# Substitutions in a nanobody against muconolactone Delta-isomerase

A tryptophan sat in a loop beside the helix and strands that made up this site on the target, muconolactone Delta-isomerase from Actinomycetes. Every structure here was a computed model of target and binder, and every binding outcome was a prediction drawn from such models.

Target sequence: MTSHFIVQIELAAPDDLSAETLVSLRAQETVRARELAEAGALIRLWRIPTRWANIGLWAADDEAALRSTLDSLPLRSLMTITISPVVRHPSDPDGDCNQRTDQR

Starting nanobody: EVQLVESGGGLVQPGGSLRLSCAASGGIFDDDQMGWFRQAPGKEREFVAAIYPRSGIAAYADSVKGRFTISADNSKNTAYLQMNSLKPEDTAVYYCAKVGEDPSADWGQGTLVTVSS

Backbone model:
Amino acid sequence: MTSHFIVQIELAAPDDLSAETLVSLRAQETVRARELAEAGALIRLWRIPTRWANIGLWAADDEAALRSTLDSLPLRSLMTITISPVVRHPSDPDGDCNQRTDQR
Amino acid sequence: EVQLVESGGGLVQPGGSLRLSCAASGGIFDDDQMGWFRQAPGKEREFVAAIYPRSGIAAYADSVKGRFTISADNSKNTAYLQMNSLKPEDTAVYYCAKVGEDPSADWGQGTLVTVSS
């Protein structure tokens, strides 16, 4: 069974992390995020424009599996993560895509 | 809509050089990183080099450090990858991308680099 989660990620780099290391880690994160999107685990991702943060829609078997996936991200040690399980709302305007998921 | 177009690939002998270009349309050559990545047949896509175009701060994968140089021309919204001392192991399709961008964006078609005698 696949469950869905809203994940908010806030990032902060300590001042003593070299700029070169940060460039490298962000590039590796891009590769990993694309792999997860192609696998169906990362469905949507939005930048929060005022800070180094994002909100994403993720799929995983359960929250433990999601946390294991998030722990694999190259930038994980810089992240503060908030996870909210979600299900499709009857009023979701995108619910007419002929995808039947009985989650409740 | 932002599009990234890679060019400059080709066939080159070991020890040779190539210069790849990545032109960004849509004016998104601001504070975000631009990166080059590559994928050899049967292997996972890997990081090659990335740059903050505004500051010029760059990073490289260990396997290319000292041989490849990434640069940016902000007036042309273009990133370049100068590849010197090429080895057969560098044979791959090279992709350009905005680092930390929306993962739904396509990587484009890429540009093939073949290093062989």

Numbering ran sequentially along each chain, with no antibody scheme. At the start, the binder's framework, CDR1 and CDR2 lay along the target helix from A19 to E35. Binder D32 formed a salt bridge with target R47, and CDR3 reached across the helix to target L45 on a strand.

## Q to M at position 33, V to N at 99, D to E at 106

In this triple mutant, predicted recognition of the target was poorer than in the starting design, which remained the reference. Binder Q33 in CDR1 had hydrogen-bonded to the backbone of target V23. In CDR3, V99 had rested on target R26 and A27, while D106 only grazed R34. The mutant could not be placed reliably. Methionine cannot replace glutamine's hydrogen bond and asparagine is more polar than valine, so either may have contributed.

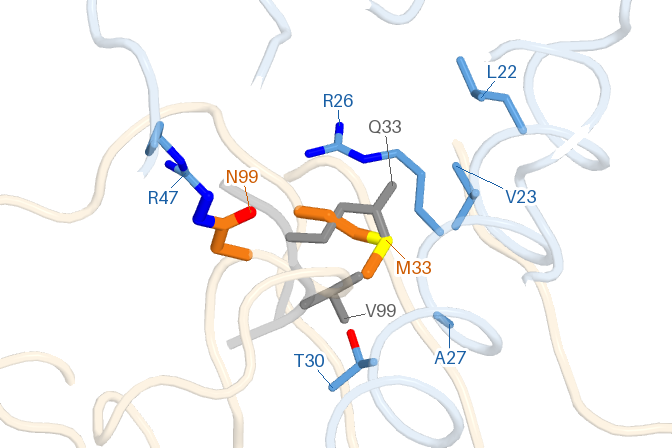
Q to M at position 33 and V to N at 99, with old side chains gray, new ones orange and target residues, including V23, R26 and A27, blue. Throughout, dashed lines are the polar contacts of just the one model drawn; the discussion ignores those that don't recur across predictions.

## V to G at position 99

This CDR3 substitution compromised predicted affinity and was dropped. No dependable complex emerged. Glycine removed the side chain that had covered target R26 and A27, and may also have loosened the loop.

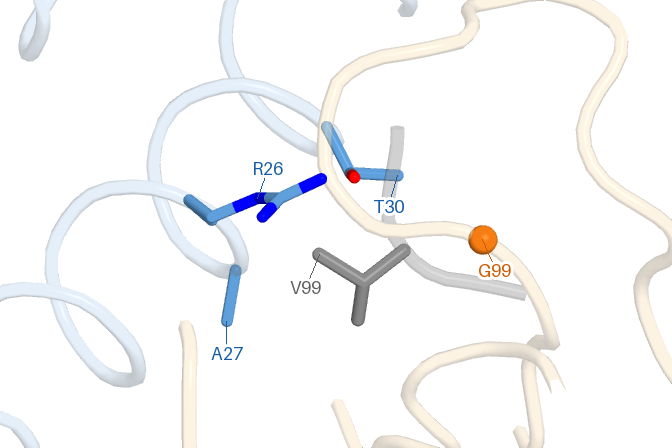
V to G at position 99, with target R26, A27 and T30.

## D to Y at position 32, A to Y at 50, D to G at 102

With these substitutions, modelled affinity fell far below that of the reference, which was retained. Tyrosine at CDR1 position 32 removed the charge paired with target R47. Binder A50 in CDR2 had skimmed target V23 and A27, perhaps leaving no room for a ring, and D102 in CDR3 had only brushed L45. Without a reliable pose, the cause stayed open.

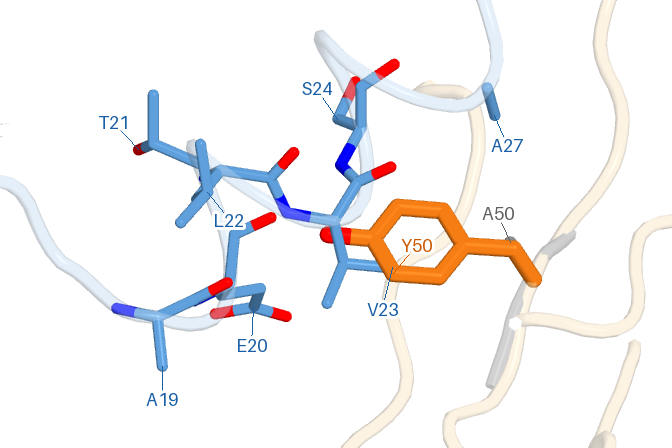
A to Y at position 50, laid onto the reference pose, with target V23, S24 and A27.

## A to Y at position 59

In this CDR2 mutant, predicted recognition was much poorer, and alanine stayed. Binder A59 had fitted against target V23 and S24, whereas the tyrosine mutant found no convincing placement. The ring was probably too large for a position so close to the helix.

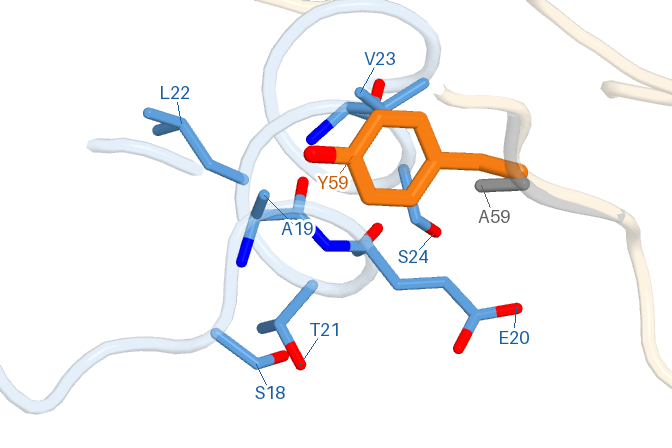
A to Y at position 59, laid onto the reference pose, with target E20, V23 and S24.

## V to I at position 99

The substitution spared predicted affinity, but brought no clear gain and was not kept. Binder I99 touched target A27 and T30, where valine had touched R26 and A27. The backbone hydrogen bond of binder G100 moved from target T30 to R26. Binder E101 and D102 met target W52 and R47, respectively, while binder A105 lost its bond to target R34. Another branched hydrophobic residue was apparently tolerated where glycine was not.

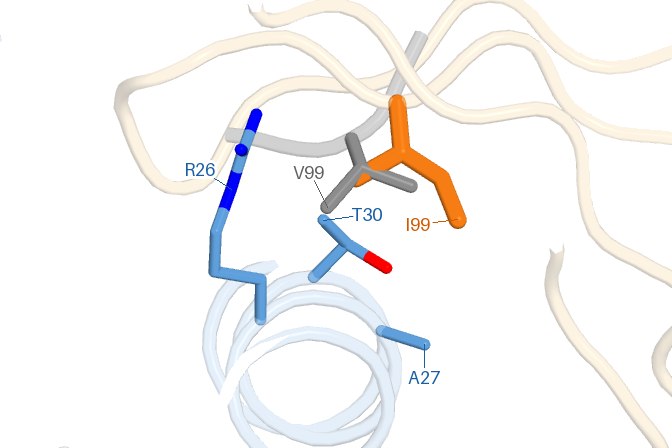
V to I at position 99, with target R26, A27 and T30.

## I to T at position 57, A to V at 59, V to I at 99

With these three on the binder, computed affinity decreased sharply, no pose was trustworthy, and the reference stood. In CDR2, I57 had leaned on target A19, and A59 on V23 and S24. Since I99 alone was tolerated, suspicion fell on the CDR2 pair: threonine offers less nonpolar surface, and valine may have crowded the helix.

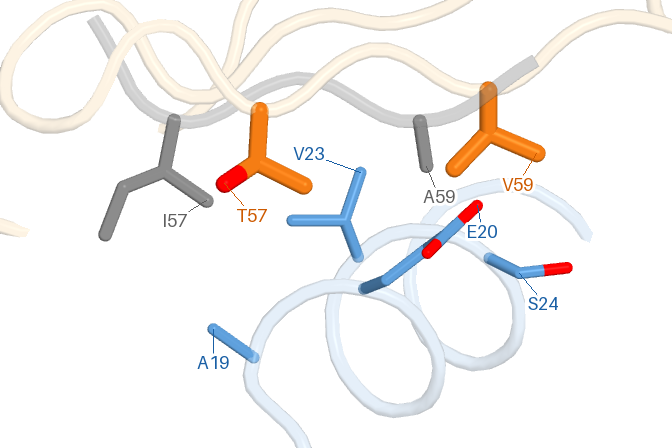
A to V at position 59 and I to T at 57, with target A19, E20, V23 and S24.

## P to F at position 103

In this CDR3 mutant, predicted recognition was better, and it became the reference. Proline had contacted target A33, L42 and L45. Phenylalanine kept A33 and L45 and reached I9, E29, N54, L73 and M79, apparently filling a largely hydrophobic pocket between helix and strands.

The loop's backbone also found new partners. Binder V99 and G100 hydrogen-bonded to target R26, and binder E101 to target W52, while the bonds to target T30 and R34 were lost.

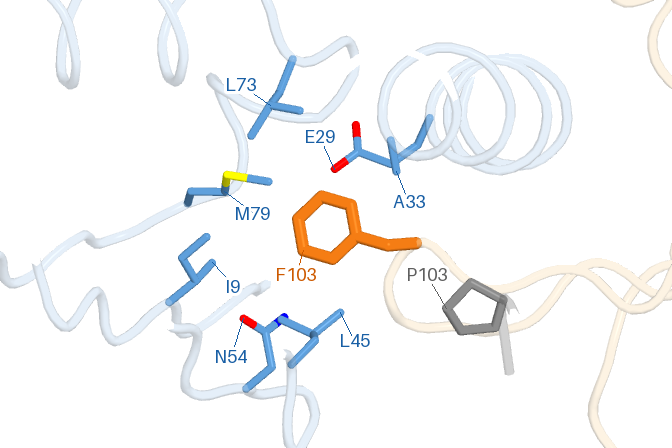
P to F at position 103, the old binder laid onto the new pose, with target I9, A33, L45, L73 and M79.

## A to K at position 59, E to W at 101, F to M at 103

Together these substitutions severely compromised predicted affinity and were discarded. Lysine put a long chain where binder A59 had fitted against target E20, V23 and S24. Tryptophan added bulk at the backbone bond to target W52, and methionine replaced the ring in the pocket. The complex was too uncertain to show which mattered.

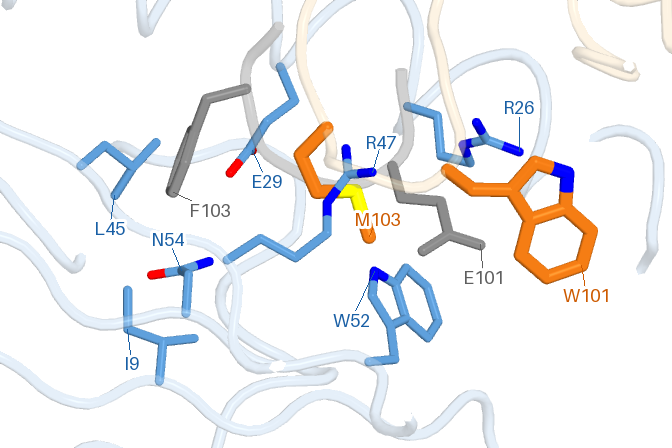
F to M at position 103 and E to W at 101, laid onto the reference pose, with target I9, L45 and W52.

## I to L at position 57, A to G at 58, A to S at 59

For this CDR2 mutant, expected affinity dropped far below the reference, which was unchanged. The original stretch had lain against target A19, E20, V23 and S24, with binder A58 making only glancing contact. The mutant gave no reliable pose; altered shape or a more flexible backbone may have spoiled the fit.

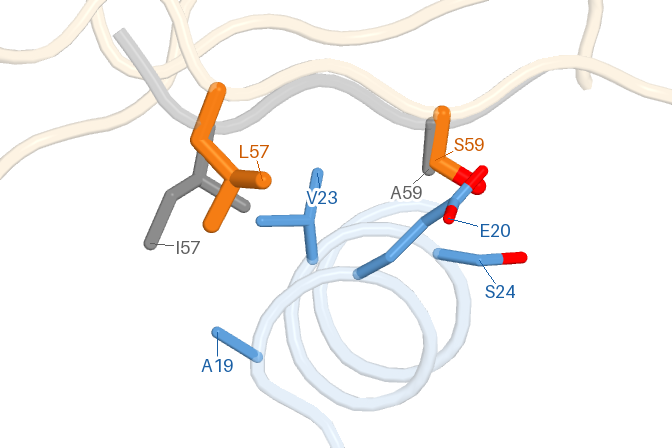
A to S at position 59 and I to L at 57, with target A19, E20, V23 and S24.

## Q to E at position 33, I to T at 51, V to I at 99

In this mutant, predicted recognition was about the same, so the reference stayed. Binder E33 traded glutamine's hydrogen bond to target V23 for a salt bridge with R26. Position 51 in CDR2 remained marginal to the interface, and binder I99 kept the backbone bond to target R26. Gains and losses seemed to balance.

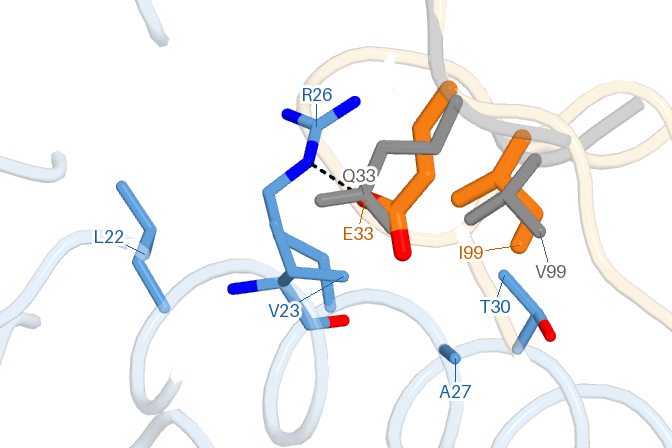
Q to E at position 33 and V to I at 99, with target V23, R26, A27 and T30.

## D to E at position 102, F to W at 103, S to R at 104

These CDR3 substitutions compromised modelled affinity and were not adopted. Binder W103 still occupied the pocket and hydrogen-bonded to target E29. However, E102 lost the salt bridge that D102 made with target R47 in the reference, and R104, like serine, hardly met the target. The backbone bonds from binder V99 and E101 also disappeared, suggesting that the larger residues displaced the loop.

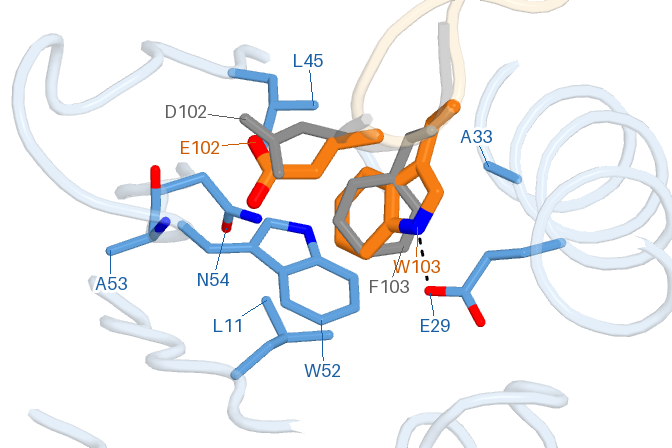
F to W at position 103 and D to E at 102, with target E29, A33, L45 and W52.

## S to E at position 104

With this CDR3 substitution, predicted affinity roughly matched the reference, and serine was retained. Serine had only brushed target T30, whereas glutamate formed a salt bridge with R47. The new pair may have added little because binder D102 already engaged that arginine.

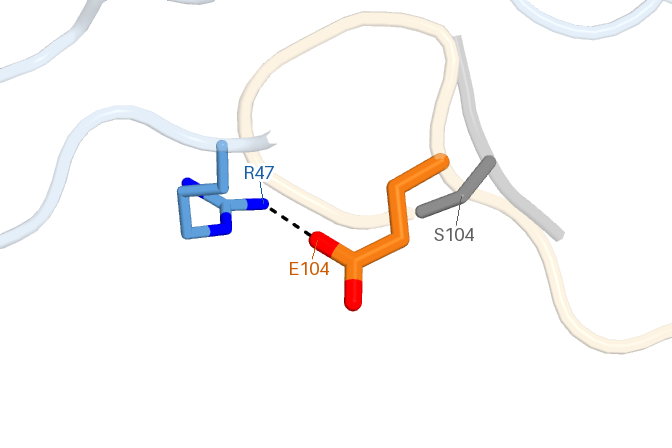
S to E at position 104, with target R47.

## D to N at position 32, A to S at 59, F to A at 103

In this mutant, predicted recognition was poorer, and the reference held. Binder D32 by now only grazed target R26, so it had little contact to lose. Binder S59 kept its packing and added a hydrogen bond to the backbone of target E20. Binder A103 left the pocket empty, the likeliest cause, although it was not tested alone.

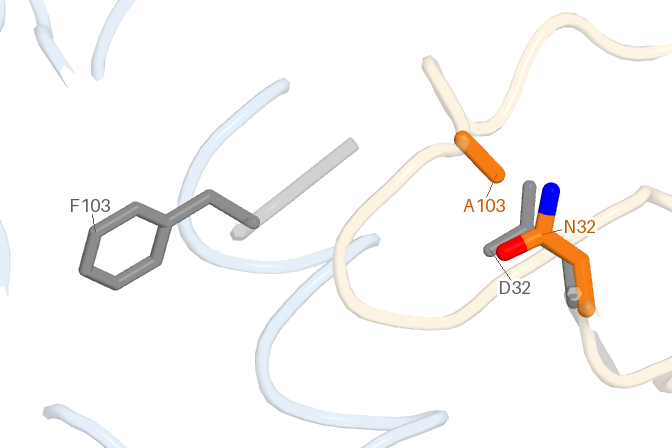
F to A at position 103 and D to N at 32, with the old binder laid onto the new pose.

## Q to W at position 33, I to F at 51, F to L at 103

This combination greatly compromised predicted affinity and was set aside. Tryptophan replaced the glutamine bonded to target V23, phenylalanine enlarged a CDR2 residue that scarcely reached the target, and leucine shrank the pocket residue. Crowding by the new rings was plausible, but no dependable complex was available to test the idea.

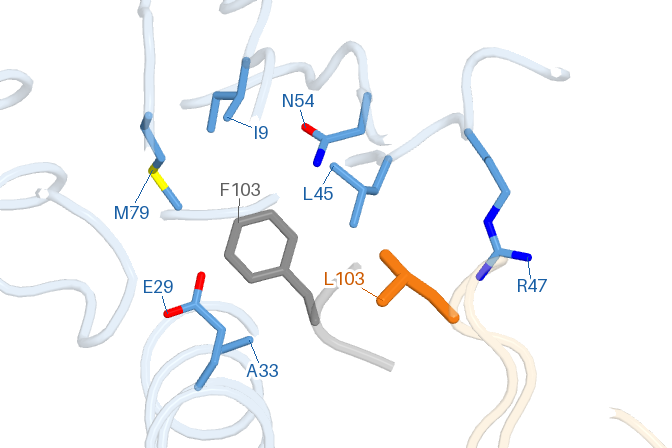
F to L at position 103, laid onto the reference pose, with target I9, A33, L45 and M79.

## Y to F at position 52, A to F at 59, F to N at 103

With these substitutions, computed affinity decreased steeply, the pose was unresolved, and the reference remained. Binder Y52 in CDR2 had made only slight contact with target V23 and R26. The likelier liabilities were a ring at 59, echoing the earlier tyrosine, and a polar asparagine at the hydrophobic pocket.

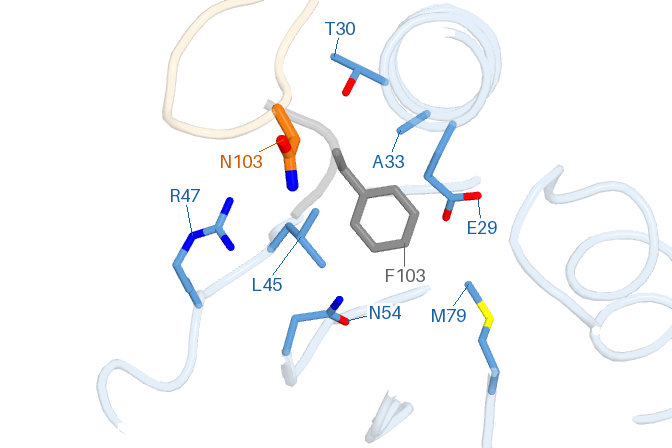
F to N at position 103, with target E29, A33, L45 and M79.

## E to R at position 101, D to L at 102, F to L at 103

In this CDR3 mutant, predicted recognition was better, and all three substitutions entered the reference. Binder R101 kept the backbone bond to target W52 and also lay against that residue. L102 gave up the salt bridge with target R47 but nestled against I9, L11, A53 and N54, with a backbone hydrogen bond to N54. L103 contacted target E29, A33, L45, W58 and L73. Two leucines seemed to cover the hydrophobic surface more fully than one ring, though no single substitution could be credited.

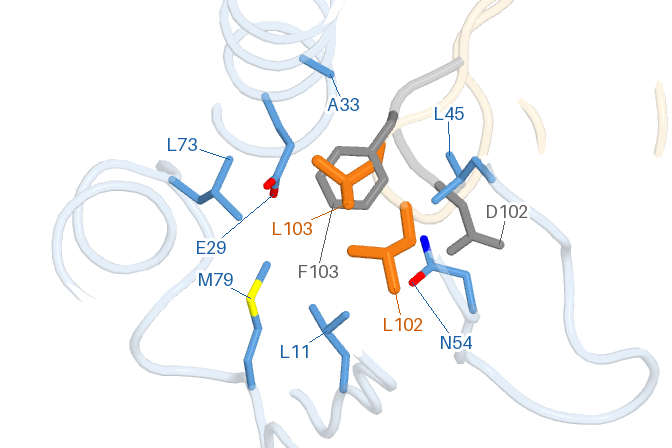
F to L at position 103 and D to L at 102, with target L11, A33, L45, N54 and L73.

## F to G at position 29, Y to L at 52, S to E at 104

These substitutions boosted predicted affinity and were carried forward together. Binder F29 in CDR1 had skimmed target R47, and glycine made no steady contact. Binder L52 stayed at the margin of the helix, while E104 formed a salt bridge with target R47. That glutamate had been neutral earlier, but may have mattered once D102 was gone. The contacts did not reveal what the other two contributed.

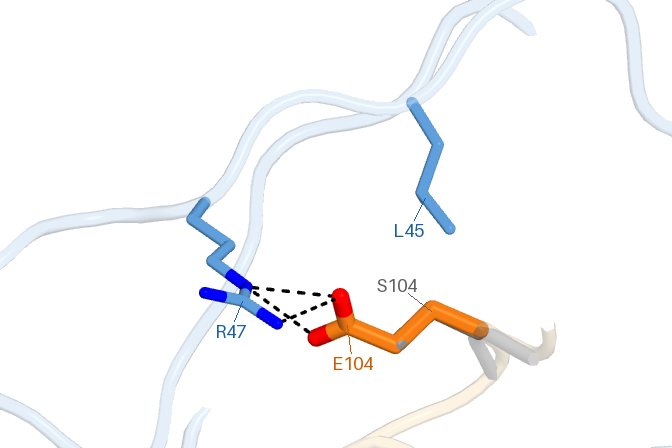
S to E at position 104, with target L45 and R47.

## L to D at position 102, L to T at 103, E to Y at 104

For this CDR3 mutant, modelled affinity decreased relative to the reference, which was kept. Binder D102 took over the salt bridge with target R47 but lost leucine's contacts along the strands. T103 reached only target E29, and Y104 merely brushed T30. A charge pair apparently could not make up for the lost hydrophobic packing.

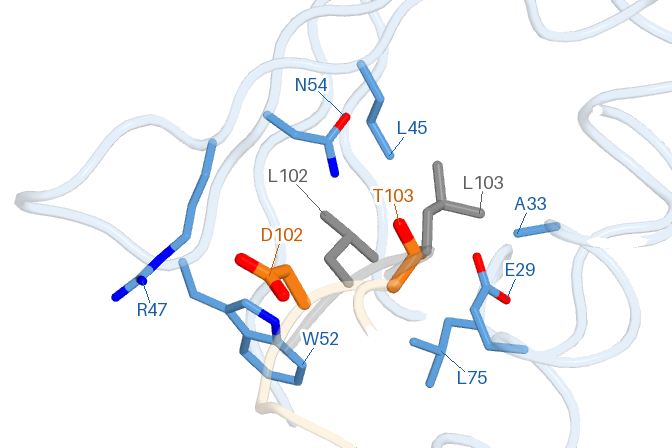
L to T at position 103 and L to D at 102, with target E29, L45, R47 and N54.

## The final design

The best design carried F to G at position 29, Y to L at 52, E to R at 101, D to L at 102, P to L at 103 and S to E at 104. Its predicted binding was far better than that of the start, with a moderately confident interface.

Final sequence: EVQLVESGGGLVQPGGSLRLSCAASGGIGDDDQMGWFRQAPGKEREFVAAILPRSGIAAYADSVKGRFTISADNSKNTAYLQMNSLKPEDTAVYYCAKVGRLLEADWGQGTLVTVSS

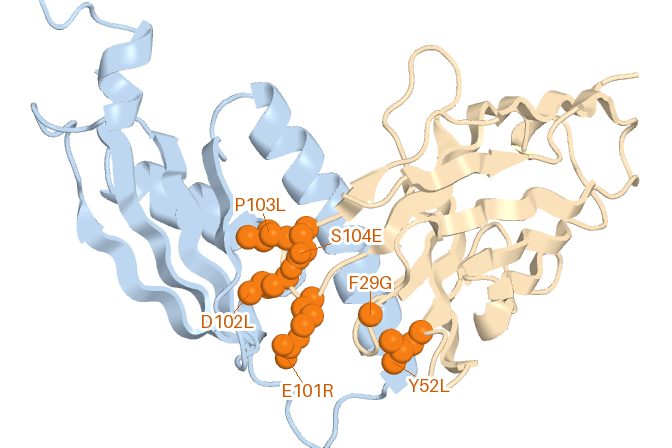
The final complex, with the target pale blue, the binder pale orange and side chains that differ from the start as orange spheres.

## What the predictions favored

The predictions favored a CDR3 that filled the pocket lined by target I9, L11, A33, L45 and L73. Leucines at binder positions 102 and 103 did this in the best design, flanked by R101 against target W52 and an acidic residue at 104 for target R47. A second acid for that arginine brought no clear gain.

Along the target helix, they favored valine or isoleucine at binder position 99, glutamine or glutamate at 33 near target R26, and the original I57 and small A59. Framework F37, F47 and W107 supplied further packing but were never varied.

The clearest things to avoid were tyrosine at 59 and glycine at 99. On evidence from combined substitutions only, the predictions also disfavored other bulky residues at 59, new rings at 33, 50 or 51, and small or polar residues at 103.